# Side-chain changes in an antibody Fv against an XRE family regulator

The site on this XRE family transcriptional regulator from Bacteroidota mixes acidic, basic and nonpolar side chains across helices and loops. An antibody must cover the nonpolar surface while compensating any polar groups it takes away from water.

Target sequence: MNALEKIPLDPVIHRFIGTSFDLSDRIHEILENKGISQKELAEMLGKKESQVSKWMTGTHNFTIKTLALLEVKLGVSIFQVSNGVIQPIEQEVPEPV

Starting Fv: VH: QVQLVQSGAEVKKPGSSVKVSCKASGGRIKFRATSWVRQAPGQGLEWMGWIILIHRLINYAQKFQGRVIITADESSNTAYMELNSLKSEDTAVYYCAKADSSLSGSYSFLSYYIFGIWGQGTMVTVSS VL: DIVLTQTPLSLPVSLGDQASISCRSSQSLLDYDGDNYLHWYLQKPGQSPKLLIYKASNRASGVPDRFSGSGSGTDFTLKISRVEAEDLGVYFCSQSFVFTVITFGAGTKLELK

Computed backbone of the complex, before any changes:
Amino acid sequence: MNALEKIPLDPVIHRFIGTSFDLSDRIHEILENKGISQKELAEMLGKKESQVSKWMTGTHNFTIKTLALLEVKLGVSIFQVSNGVIQPIEQEVPEPV
Amino acid sequence: QVQLVQSGAEVKKPGSSVKVSCKASGGRIKFRATSWVRQAPGQGLEWMGWIILIHRLINYAQKFQGRVIITADESSNTAYMELNSLKSEDTAVYYCAKADSSLSGSYSFLSYYIFGIWGQGTMVTVSS
Amino acid sequence: DIVLTQTPLSLPVSLGDQASISCRSSQSLLDYDGDNYLHWYLQKPGQSPKLLIYKASNRASGVPDRFSGSGSGTDFTLKISRVEAEDLGVYFCSQSFVFTVITFGAGTKLELK
């Protein structure tokens, strides 16, 4: 088990962690819905099972190209660029060390 | 709907340890966070930590770091909280809690900690 | 750690009154998607806490529409339009924006005069 409390949560890391877990969770859901194991996914992609396992931990920094590969091979959308009115969001941000 | 059933009340001596179980039904313990929250008699709610089994992650409140061990077992669909070196001020009801997957978009990590589902609580009494 | 300050700590009411409970956060709970990660729970005597309102303003399943939540950023309010006997108990706010340290307010006891 990895301990998340050892990772500093400055605003960039906070946003990254939320996003990376959201992506990983979406992929977990797609695989469960389709009945595809991580081993089967690795075979579909021509990748090592250990590489797919790393993607599924929730802290993996996906490249856009890897997400595109997954979307094409799985036939399901994983993420979208936000759309709507651009408005600033005011936040009080914890000071990292 | 997911339900959480906890182990029974315990009476412990100072310096000993307690391990409380939280068995999930109607859903899998491995998804989302399972959090532990305690409440001393007449007091408020105090978060202790969480585990996300599918991501192999744990996180402890700093107050309990070094004394608490949170684990989960996928095969028994059960989460556990062990608190060591018990003191009288550890007398409390201990709850496990999880997000209800039906509340909001299932892809929001920040929603893991919207505690829609609570165990019934486990009274732990620490006395000489 | 995010400090949540609830006021009042005790709120005596008569049945049928409107009740209003405040929760103030030491920092903004508003995320970049426009959601406020502030939640409200009710704990009746001898029971586990129960979720009432999530993300500041969304009622949980089965919660009557006499409960409403409002606010954004640092200031949040829970209102009960007509207090009923089953609404008595202790109300807690909680934040999950800083997910590494989940925190609760001290609680507001809603009790009969």

Numbering runs sequentially along each chain and follows no antibody scheme. All structures and outcomes are computational predictions, untested by experiment. Each variant is built on and compared with the baseline, the best design up to that point.

## Heavy-chain Y107V and light-chain V98I

Y107V shrinks heavy-chain Tyr107, which rests against target Glu29, while V98I enlarges light-chain Val98, which has no lasting contact. Engineered into the baseline, the pair is predicted to preserve binding, and neither change is kept.

Heavy-chain Val107 loses touch with the target, and light-chain Ile98 only grazes target Ile7 and His14. A new salt bridge between heavy-chain Arg28 and target Glu32 may offset the lost packing.

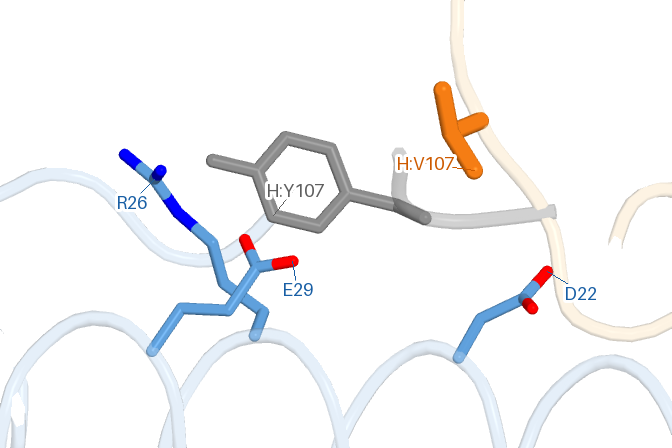
Heavy-chain Y107V near target Asp22, Arg26 and Glu29, with the old side chain gray, the new one orange and target residues blue. Each close-up shows one of several predicted models, with close polar atoms joined by dashes; the text follows the consensus of the predictions, so the two can differ.

## Heavy-chain H55T

H55T replaces heavy-chain His55, which lies against target Phe21 and Thr57 and hydrogen-bonds to target Asp25 and the Met56 and Thr57 backbones. Our calculations indicate that the change disfavors complex formation, so the baseline stands.

The variant cannot be placed reliably, leaving its contacts unknown. Threonine is probably too short to reproduce the imidazole's interactions.

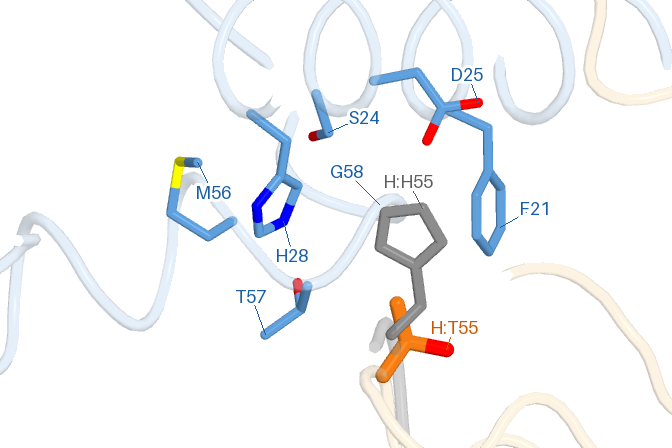
Heavy-chain H55T with target Phe21, Asp25, Met56 and Thr57.

## Heavy-chain I54R and light-chain Y32L

I54R replaces a heavy-chain isoleucine touching target His28, and Y32L a light-chain tyrosine touching target Arg15 and Ile89. The variant is predicted to be a better binder and becomes the baseline.

Heavy-chain Arg54 keeps the contact with target His28, adds a backbone hydrogen bond to it, and forms salt bridges with target Asp25 and Glu32. Light-chain Leu32 retains the tyrosine's partners. Charge pairing is the likely benefit, although this variant does not separate the changes.

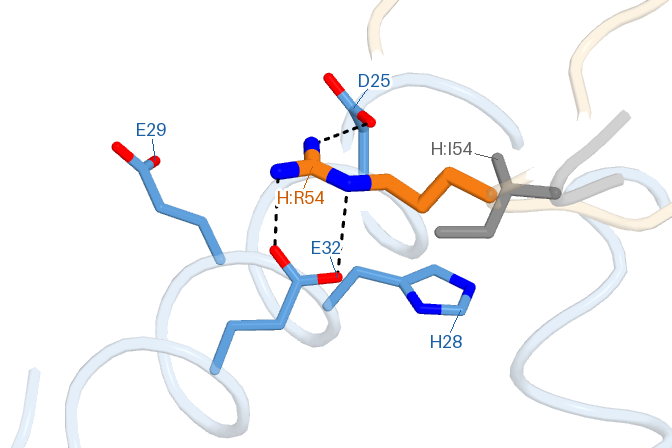
Heavy-chain I54R with target Asp25, His28, Glu29 and Glu32.

## Heavy-chain F31V and L110Y

F31V trims heavy-chain Phe31, which skims target Glu32, and L110Y replaces heavy-chain Leu110, which contacts target His14. Introduced into the baseline, the changes are predicted to tighten binding, and both are carried forward.

Heavy-chain Tyr110 lies against target His14 and Gly18 and hydrogen-bonds to their backbones, while heavy-chain Val31 makes no persistent contact. Glycine leaves the helix backbone exposed, which plausibly suits a flat ring with a hydroxyl, but either change could contribute.

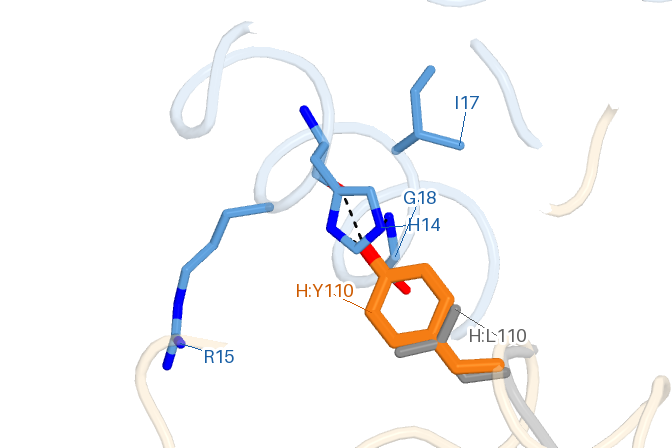
Heavy-chain L110Y with target His14, Arg15, Ile17 and Gly18.

## Heavy-chain Y110R and light-chain F99W

Y110R removes that heavy-chain tyrosine from target His14 and Gly18, while F99W enlarges light-chain Phe99, which touches target Leu4 and Ile17. By our calculations the pair strongly disfavors complex formation, and it is dropped.

The Fv shifts on the target. Heavy-chain Arg110 finds no stable partner, light-chain Trp99 meets target His14 and Ile17, and heavy-chain Arg54 loses its bridge to target Asp25. The missing tyrosine, the bulkier indole or both may cause the shift.

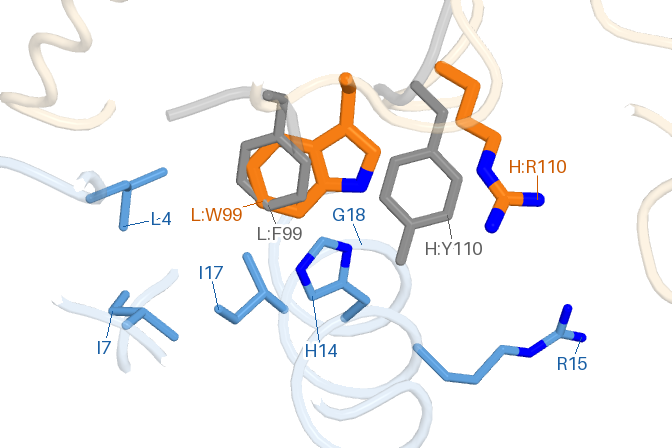
Light-chain F99W and heavy-chain Y110R with target Leu4, His14, Ile17 and Gly18.

## Heavy-chain Y107G and light-chain D33N

Y107G strips heavy-chain Tyr107, which now covers target Arg15, Gly18 and Thr19 and hydrogen-bonds to the arginine. D33N neutralizes light-chain Asp33, a salt-bridge partner of the same arginine. Predicted binding is on par with the baseline, which is retained.

Heavy-chain Gly107 has no lasting contact, but light-chain Asn33 hydrogen-bonds to target Arg15, and heavy-chain Ser108 gains a hydrogen bond to target Asp22. These bonds may compensate for the losses.

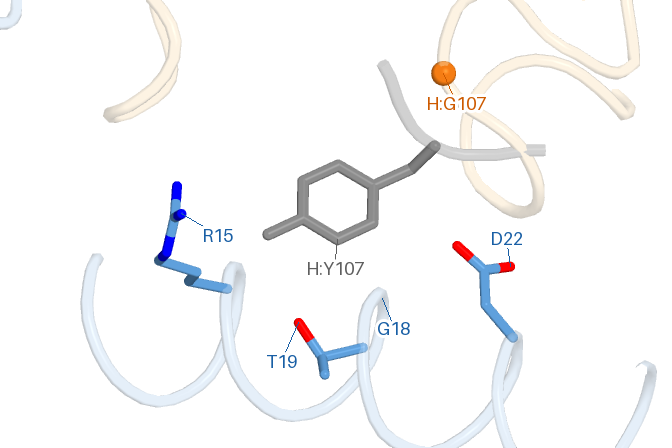
Heavy-chain Y107G with target Arg15, Gly18, Thr19 and Asp22.

## Light-chain L30Y

L30Y replaces light-chain Leu30, which has no persistent contact in this baseline. Once built in, the change is expected to preserve binding, and it is not adopted.

The tyrosine reaches target Glu90, in a loop near the end of the chain, where extra packing may be worth little.

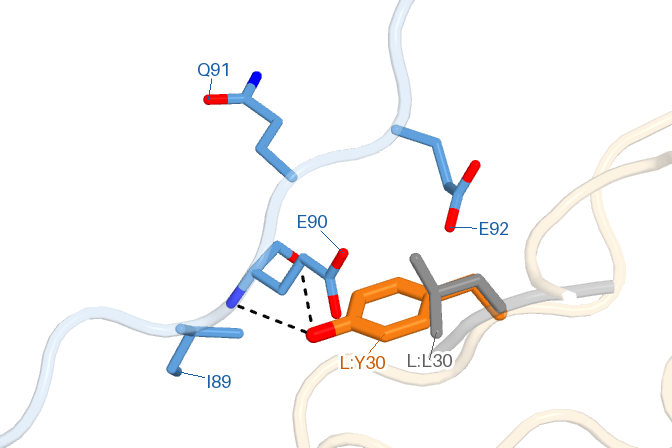
Light-chain L30Y with target Ile89, Glu90, Gln91 and Glu92.

## Heavy-chain R54L and Y110L

R54L replaces heavy-chain Arg54, which here pairs with target Asp25, Glu29 and Glu32 and leans on His28. Y110L restores leucine where the tyrosine meets target His14 and Gly18. Our calculations indicate that complex formation is strongly disfavored, and the baseline stays.

Heavy-chain Leu54 and Leu110 keep only packing, against target His28 and His14 respectively. Lost salt bridges and hydrogen bonds could both contribute.

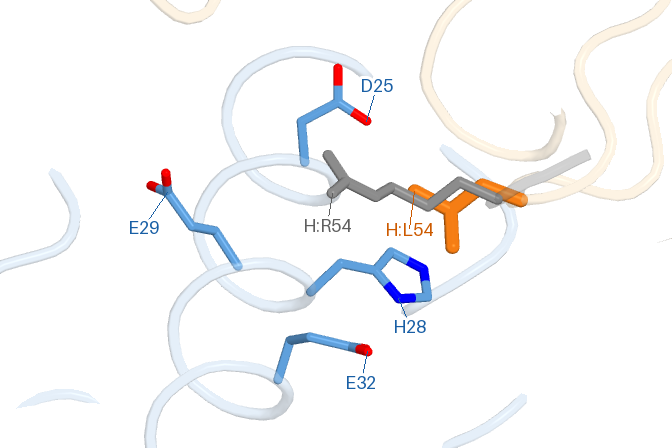
Heavy-chain R54L with target Asp25, His28, Glu29 and Glu32.

## Heavy-chain R28K and R54H

R28K alters heavy-chain Arg28, which pairs with target Glu32, and R54H puts histidine where heavy-chain Arg54 meets the target's acidic cluster. The variant is predicted to be a far poorer binder and is discarded.

Heavy-chain Lys28 holds no steady contact. Heavy-chain His54 touches and hydrogen-bonds to target His28 but forms no salt bridges, probably because histidine is shorter and mostly neutral. Each change's share of the loss is unresolved.

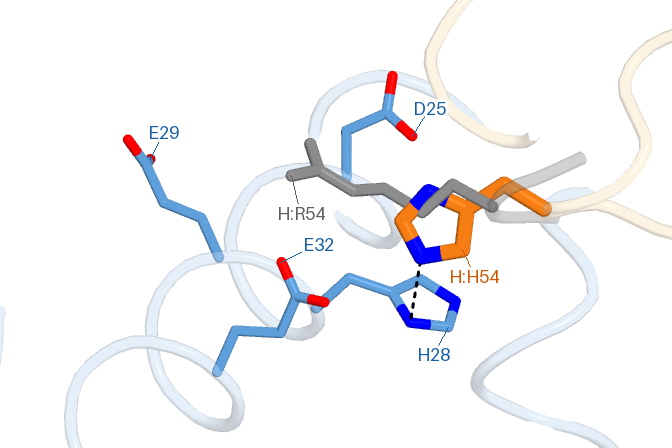
Heavy-chain R54H with target Asp25, His28, Glu29 and Glu32.

## Heavy-chain R54I

R54I alone returns heavy-chain Arg54, the partner of target Asp25, His28, Glu29 and Glu32, to isoleucine. Engineered into the baseline, it is predicted to loosen binding greatly, so arginine stays.

The isoleucine touches only target His28. Nearby, heavy-chain Ile52 loses its packing with target Phe21, as does heavy-chain His55 with target Ser24 and Asp25. This variant isolates the arginine, which appears both to pair charges and to seat the surrounding loop.

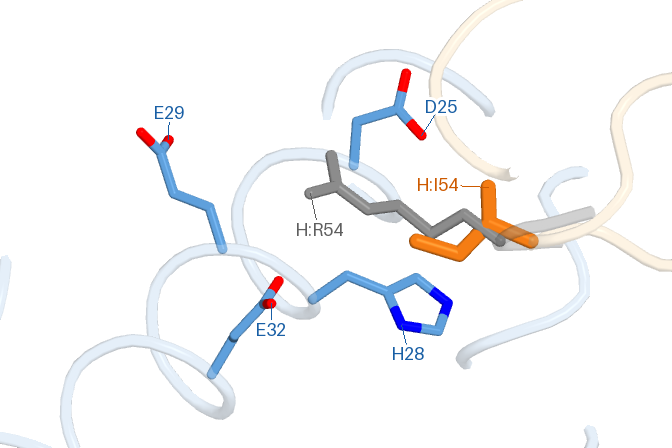
Heavy-chain R54I with target Asp25, His28, Glu29 and Glu32.

## Heavy-chain R54Y and N59L

R54Y exchanges the same salt-bridging arginine for tyrosine, and N59L replaces heavy-chain Asn59, which brushes target Leu4. The pair is calculated to disfavor complex formation strongly and is not kept.

Heavy-chain Tyr54 lies against target His28 and Glu32 and hydrogen-bonds to the latter, while heavy-chain Leu59 has no stable partner. A neutral hydrogen bond seemingly cannot replace the salt bridges, though N59L may add to the loss.

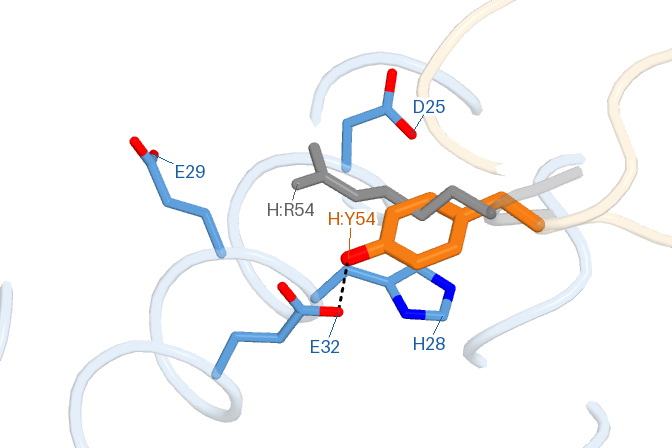
Heavy-chain R54Y with target Asp25, His28, Glu29 and Glu32.

## Heavy-chain S108R

S108R lengthens heavy-chain Ser108, whose backbone hydrogen-bonds to target Asp22. The result is expected to be a better binder and becomes the baseline.

Heavy-chain Arg108 keeps that bond, packs against target Asp22 and forms salt bridges with target Asp25 and Glu29, despite approaching the like charge of target Arg26. The longer side chain probably engages this helix more fully, although reach and charge are not distinguished here.

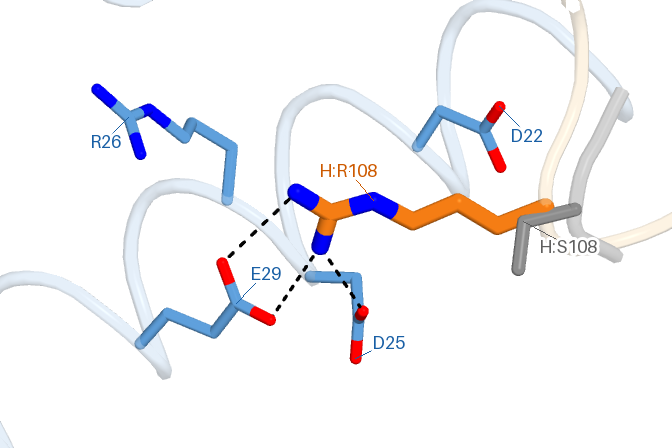
Heavy-chain S108R with target Asp22, Asp25, Arg26 and Glu29.

## Heavy-chain L57V and light-chain F99W

L57V shortens heavy-chain Leu57, which contacts target Phe21. F99W enlarges light-chain Phe99, now nestled among target Leu4, Leu9, His14 and Ile17. Placed in the baseline, the changes are predicted to loosen binding, and both are dropped.

Heavy-chain Val57 touches target Leu4 and Phe21, while light-chain Trp99 trades target Leu4 and Leu9 for Ile7. The indole may fit this patch less well, although F99W is again not tested alone.

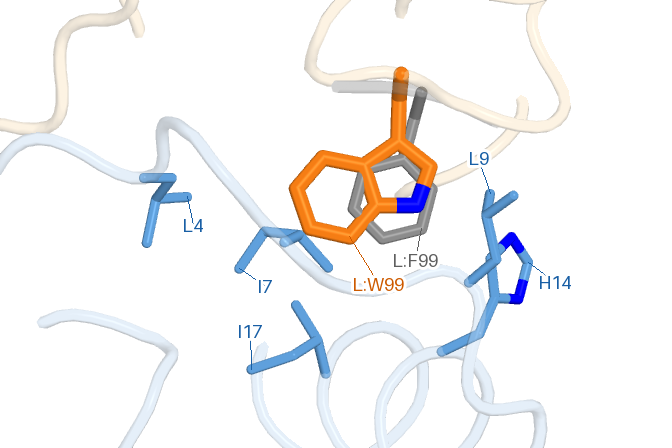
Light-chain F99W with target Leu4, Ile7, Leu9, His14 and Ile17.

## Heavy-chain S111D

S111D adds negative charge at heavy-chain Ser111, which has no lasting target contact. Our calculations indicate that it strongly disfavors complex formation, so serine remains.

The aspartate also lacks a partner, so direct contacts do not explain the result. Heavy-chain His55 loses its hold on target Thr57, and heavy-chain Arg54 its hydrogen bond to target His28. An altered loop shape or longer-range repulsion from the target's acids is possible.

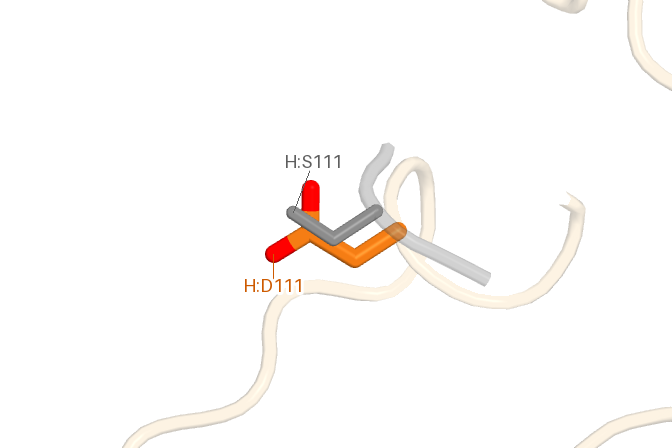
Heavy-chain S111D, with no target residue near enough to draw.

## Heavy-chain S106K and R108M

S106K replaces heavy-chain Ser106, which grazes target Asp22, and R108M neutralizes heavy-chain Arg108, which engages target Asp22, Asp25 and Glu29. The variant is predicted to bind about as well as the baseline, which is kept.

Heavy-chain Met108 retains only the backbone bond to target Asp22, and heavy-chain Lys106 approaches the positive target Arg15. The arginine's salt bridges thus seem dispensable here, perhaps because repulsion from target Arg26 is relieved or the lysine preserves the loop's net charge.

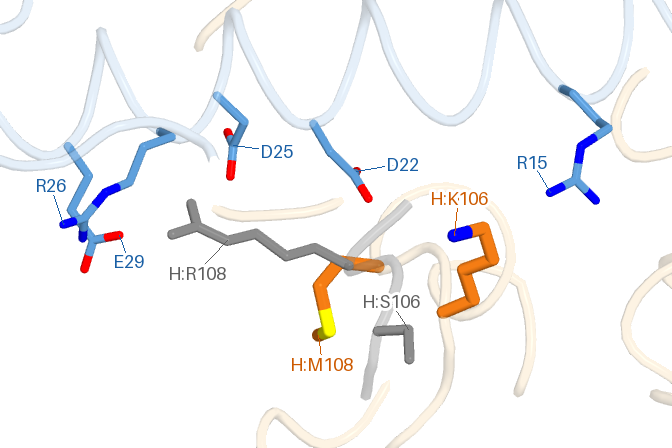
Heavy-chain R108M and S106K with target Arg15, Asp22, Asp25, Arg26 and Glu29.

## Heavy-chain Y112S

Y112S removes the ring of heavy-chain Tyr112, which rests on target Phe21. Introduced into the baseline, the change is predicted to weaken binding and is set aside.

The serine makes no steady contact, and heavy-chain Ile52 also parts from target Phe21. The ring probably supports a nonpolar cluster around that residue.

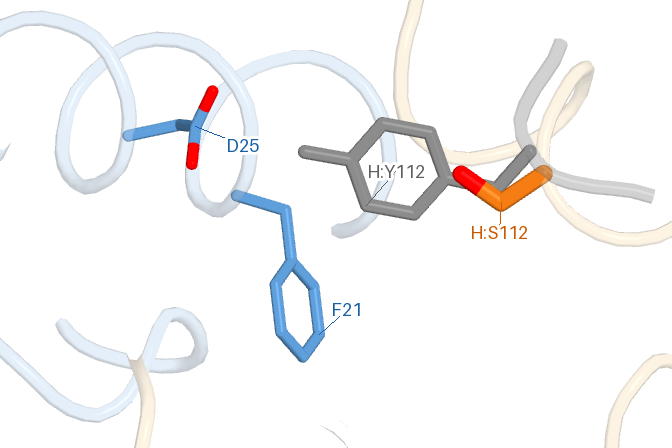
Heavy-chain Y112S with target Phe21 and Asp25.

## Heavy-chain S106K and light-chain L30Y

S106K and L30Y replace heavy-chain Ser106 and light-chain Leu30, which lightly touch target Asp22 and Glu90 respectively. By our calculations the pair disfavors complex formation, and the baseline holds.

Heavy-chain Lys106 only skims target Asp22, while light-chain Tyr30 packs against target Glu90 and hydrogen-bonds to its backbone. Heavy-chain His55 loses its bond to the backbone of target Thr57, but the contacts offer no clear explanation, and each change has appeared in a neutral variant.

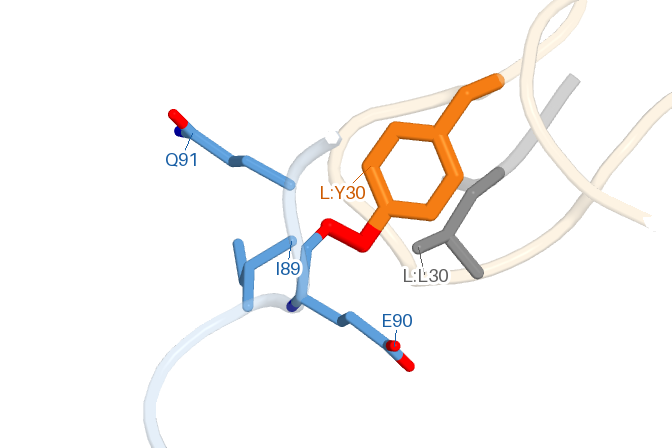
Light-chain L30Y with target Ile89, Glu90 and Gln91.

## Light-chain G34P and V98A

G34P stiffens the backbone at light-chain Gly34, which has no persistent contact, and V98A trims light-chain Val98, which brushes target Leu9. Expected binding is on par with the baseline, and neither change is adopted.

Light-chain Pro34 stays off the target, light-chain Ala98 still brushes target Leu9, and light-chain Thr100 gains contact with target Leu4. Both changed positions appear peripheral.

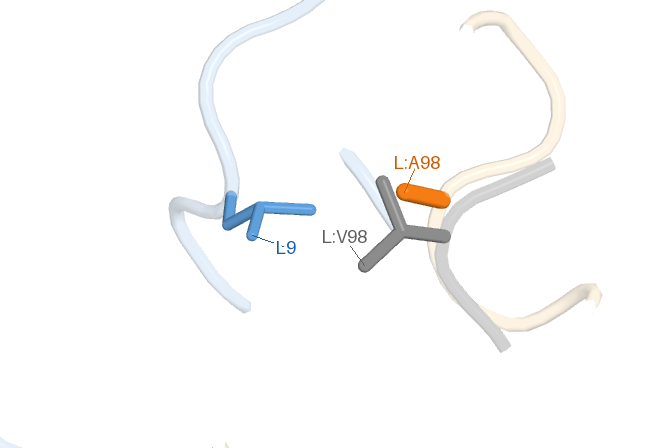
Light-chain V98A with target Leu9.

## The final design and what the target asks of a binder

The best design carries heavy-chain F31V, I54R, S108R and L110Y with light-chain Y32L. It is predicted to bind far better than the starting Fv, and its interface is modelled with confidence.

Final Fv: VH: QVQLVQSGAEVKKPGSSVKVSCKASGGRIKVRATSWVRQAPGQGLEWMGWIILRHRLINYAQKFQGRVIITADESSNTAYMELNSLKSEDTAVYYCAKADSSLSGSYRFYSYYIFGIWGQGTMVTVSS VL: DIVLTQTPLSLPVSLGDQASISCRSSQSLLDLDGDNYLHWYLQKPGQSPKLLIYKASNRASGVPDRFSGSGSGTDFTLKISRVEAEDLGVYFCSQSFVFTVITFGAGTKLELK

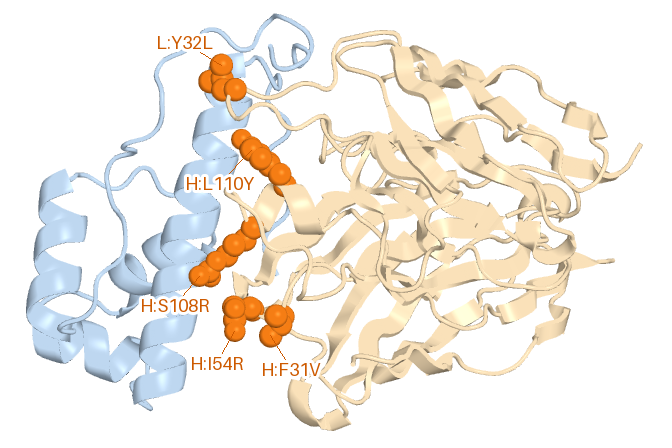
The whole final complex, with the target pale blue, the binder pale orange and side chains that differ from the start as orange spheres.

The predictions most clearly favor arginine at heavy-chain position 54, reaching target Asp25 and Glu32. Single changes also support heavy-chain His55 for its combined packing and hydrogen bonding, and the aromatic heavy-chain Tyr112 against target Phe21. At heavy-chain position 108, arginine is favored over serine, although methionine serves comparably alongside heavy-chain Lys106.

On the weaker evidence of paired changes, the predictions favor heavy-chain Tyr110 over target His14 and Gly18, and phenylalanine rather than tryptophan at light-chain position 99, beside target Leu4 and Ile17. Heavy-chain position 107 and light-chain positions 33, 34 and 98 appear tolerant of the replacements tried.

The predictions argue against neutral residues at heavy-chain position 54, small side chains at heavy-chain positions 55 and 112, and aspartate at heavy-chain position 111, even though that position has no steady target contact. Overall, they favor a long positive side chain at the target's acidic helix face, with well-fitted rings over the neighboring nonpolar surface.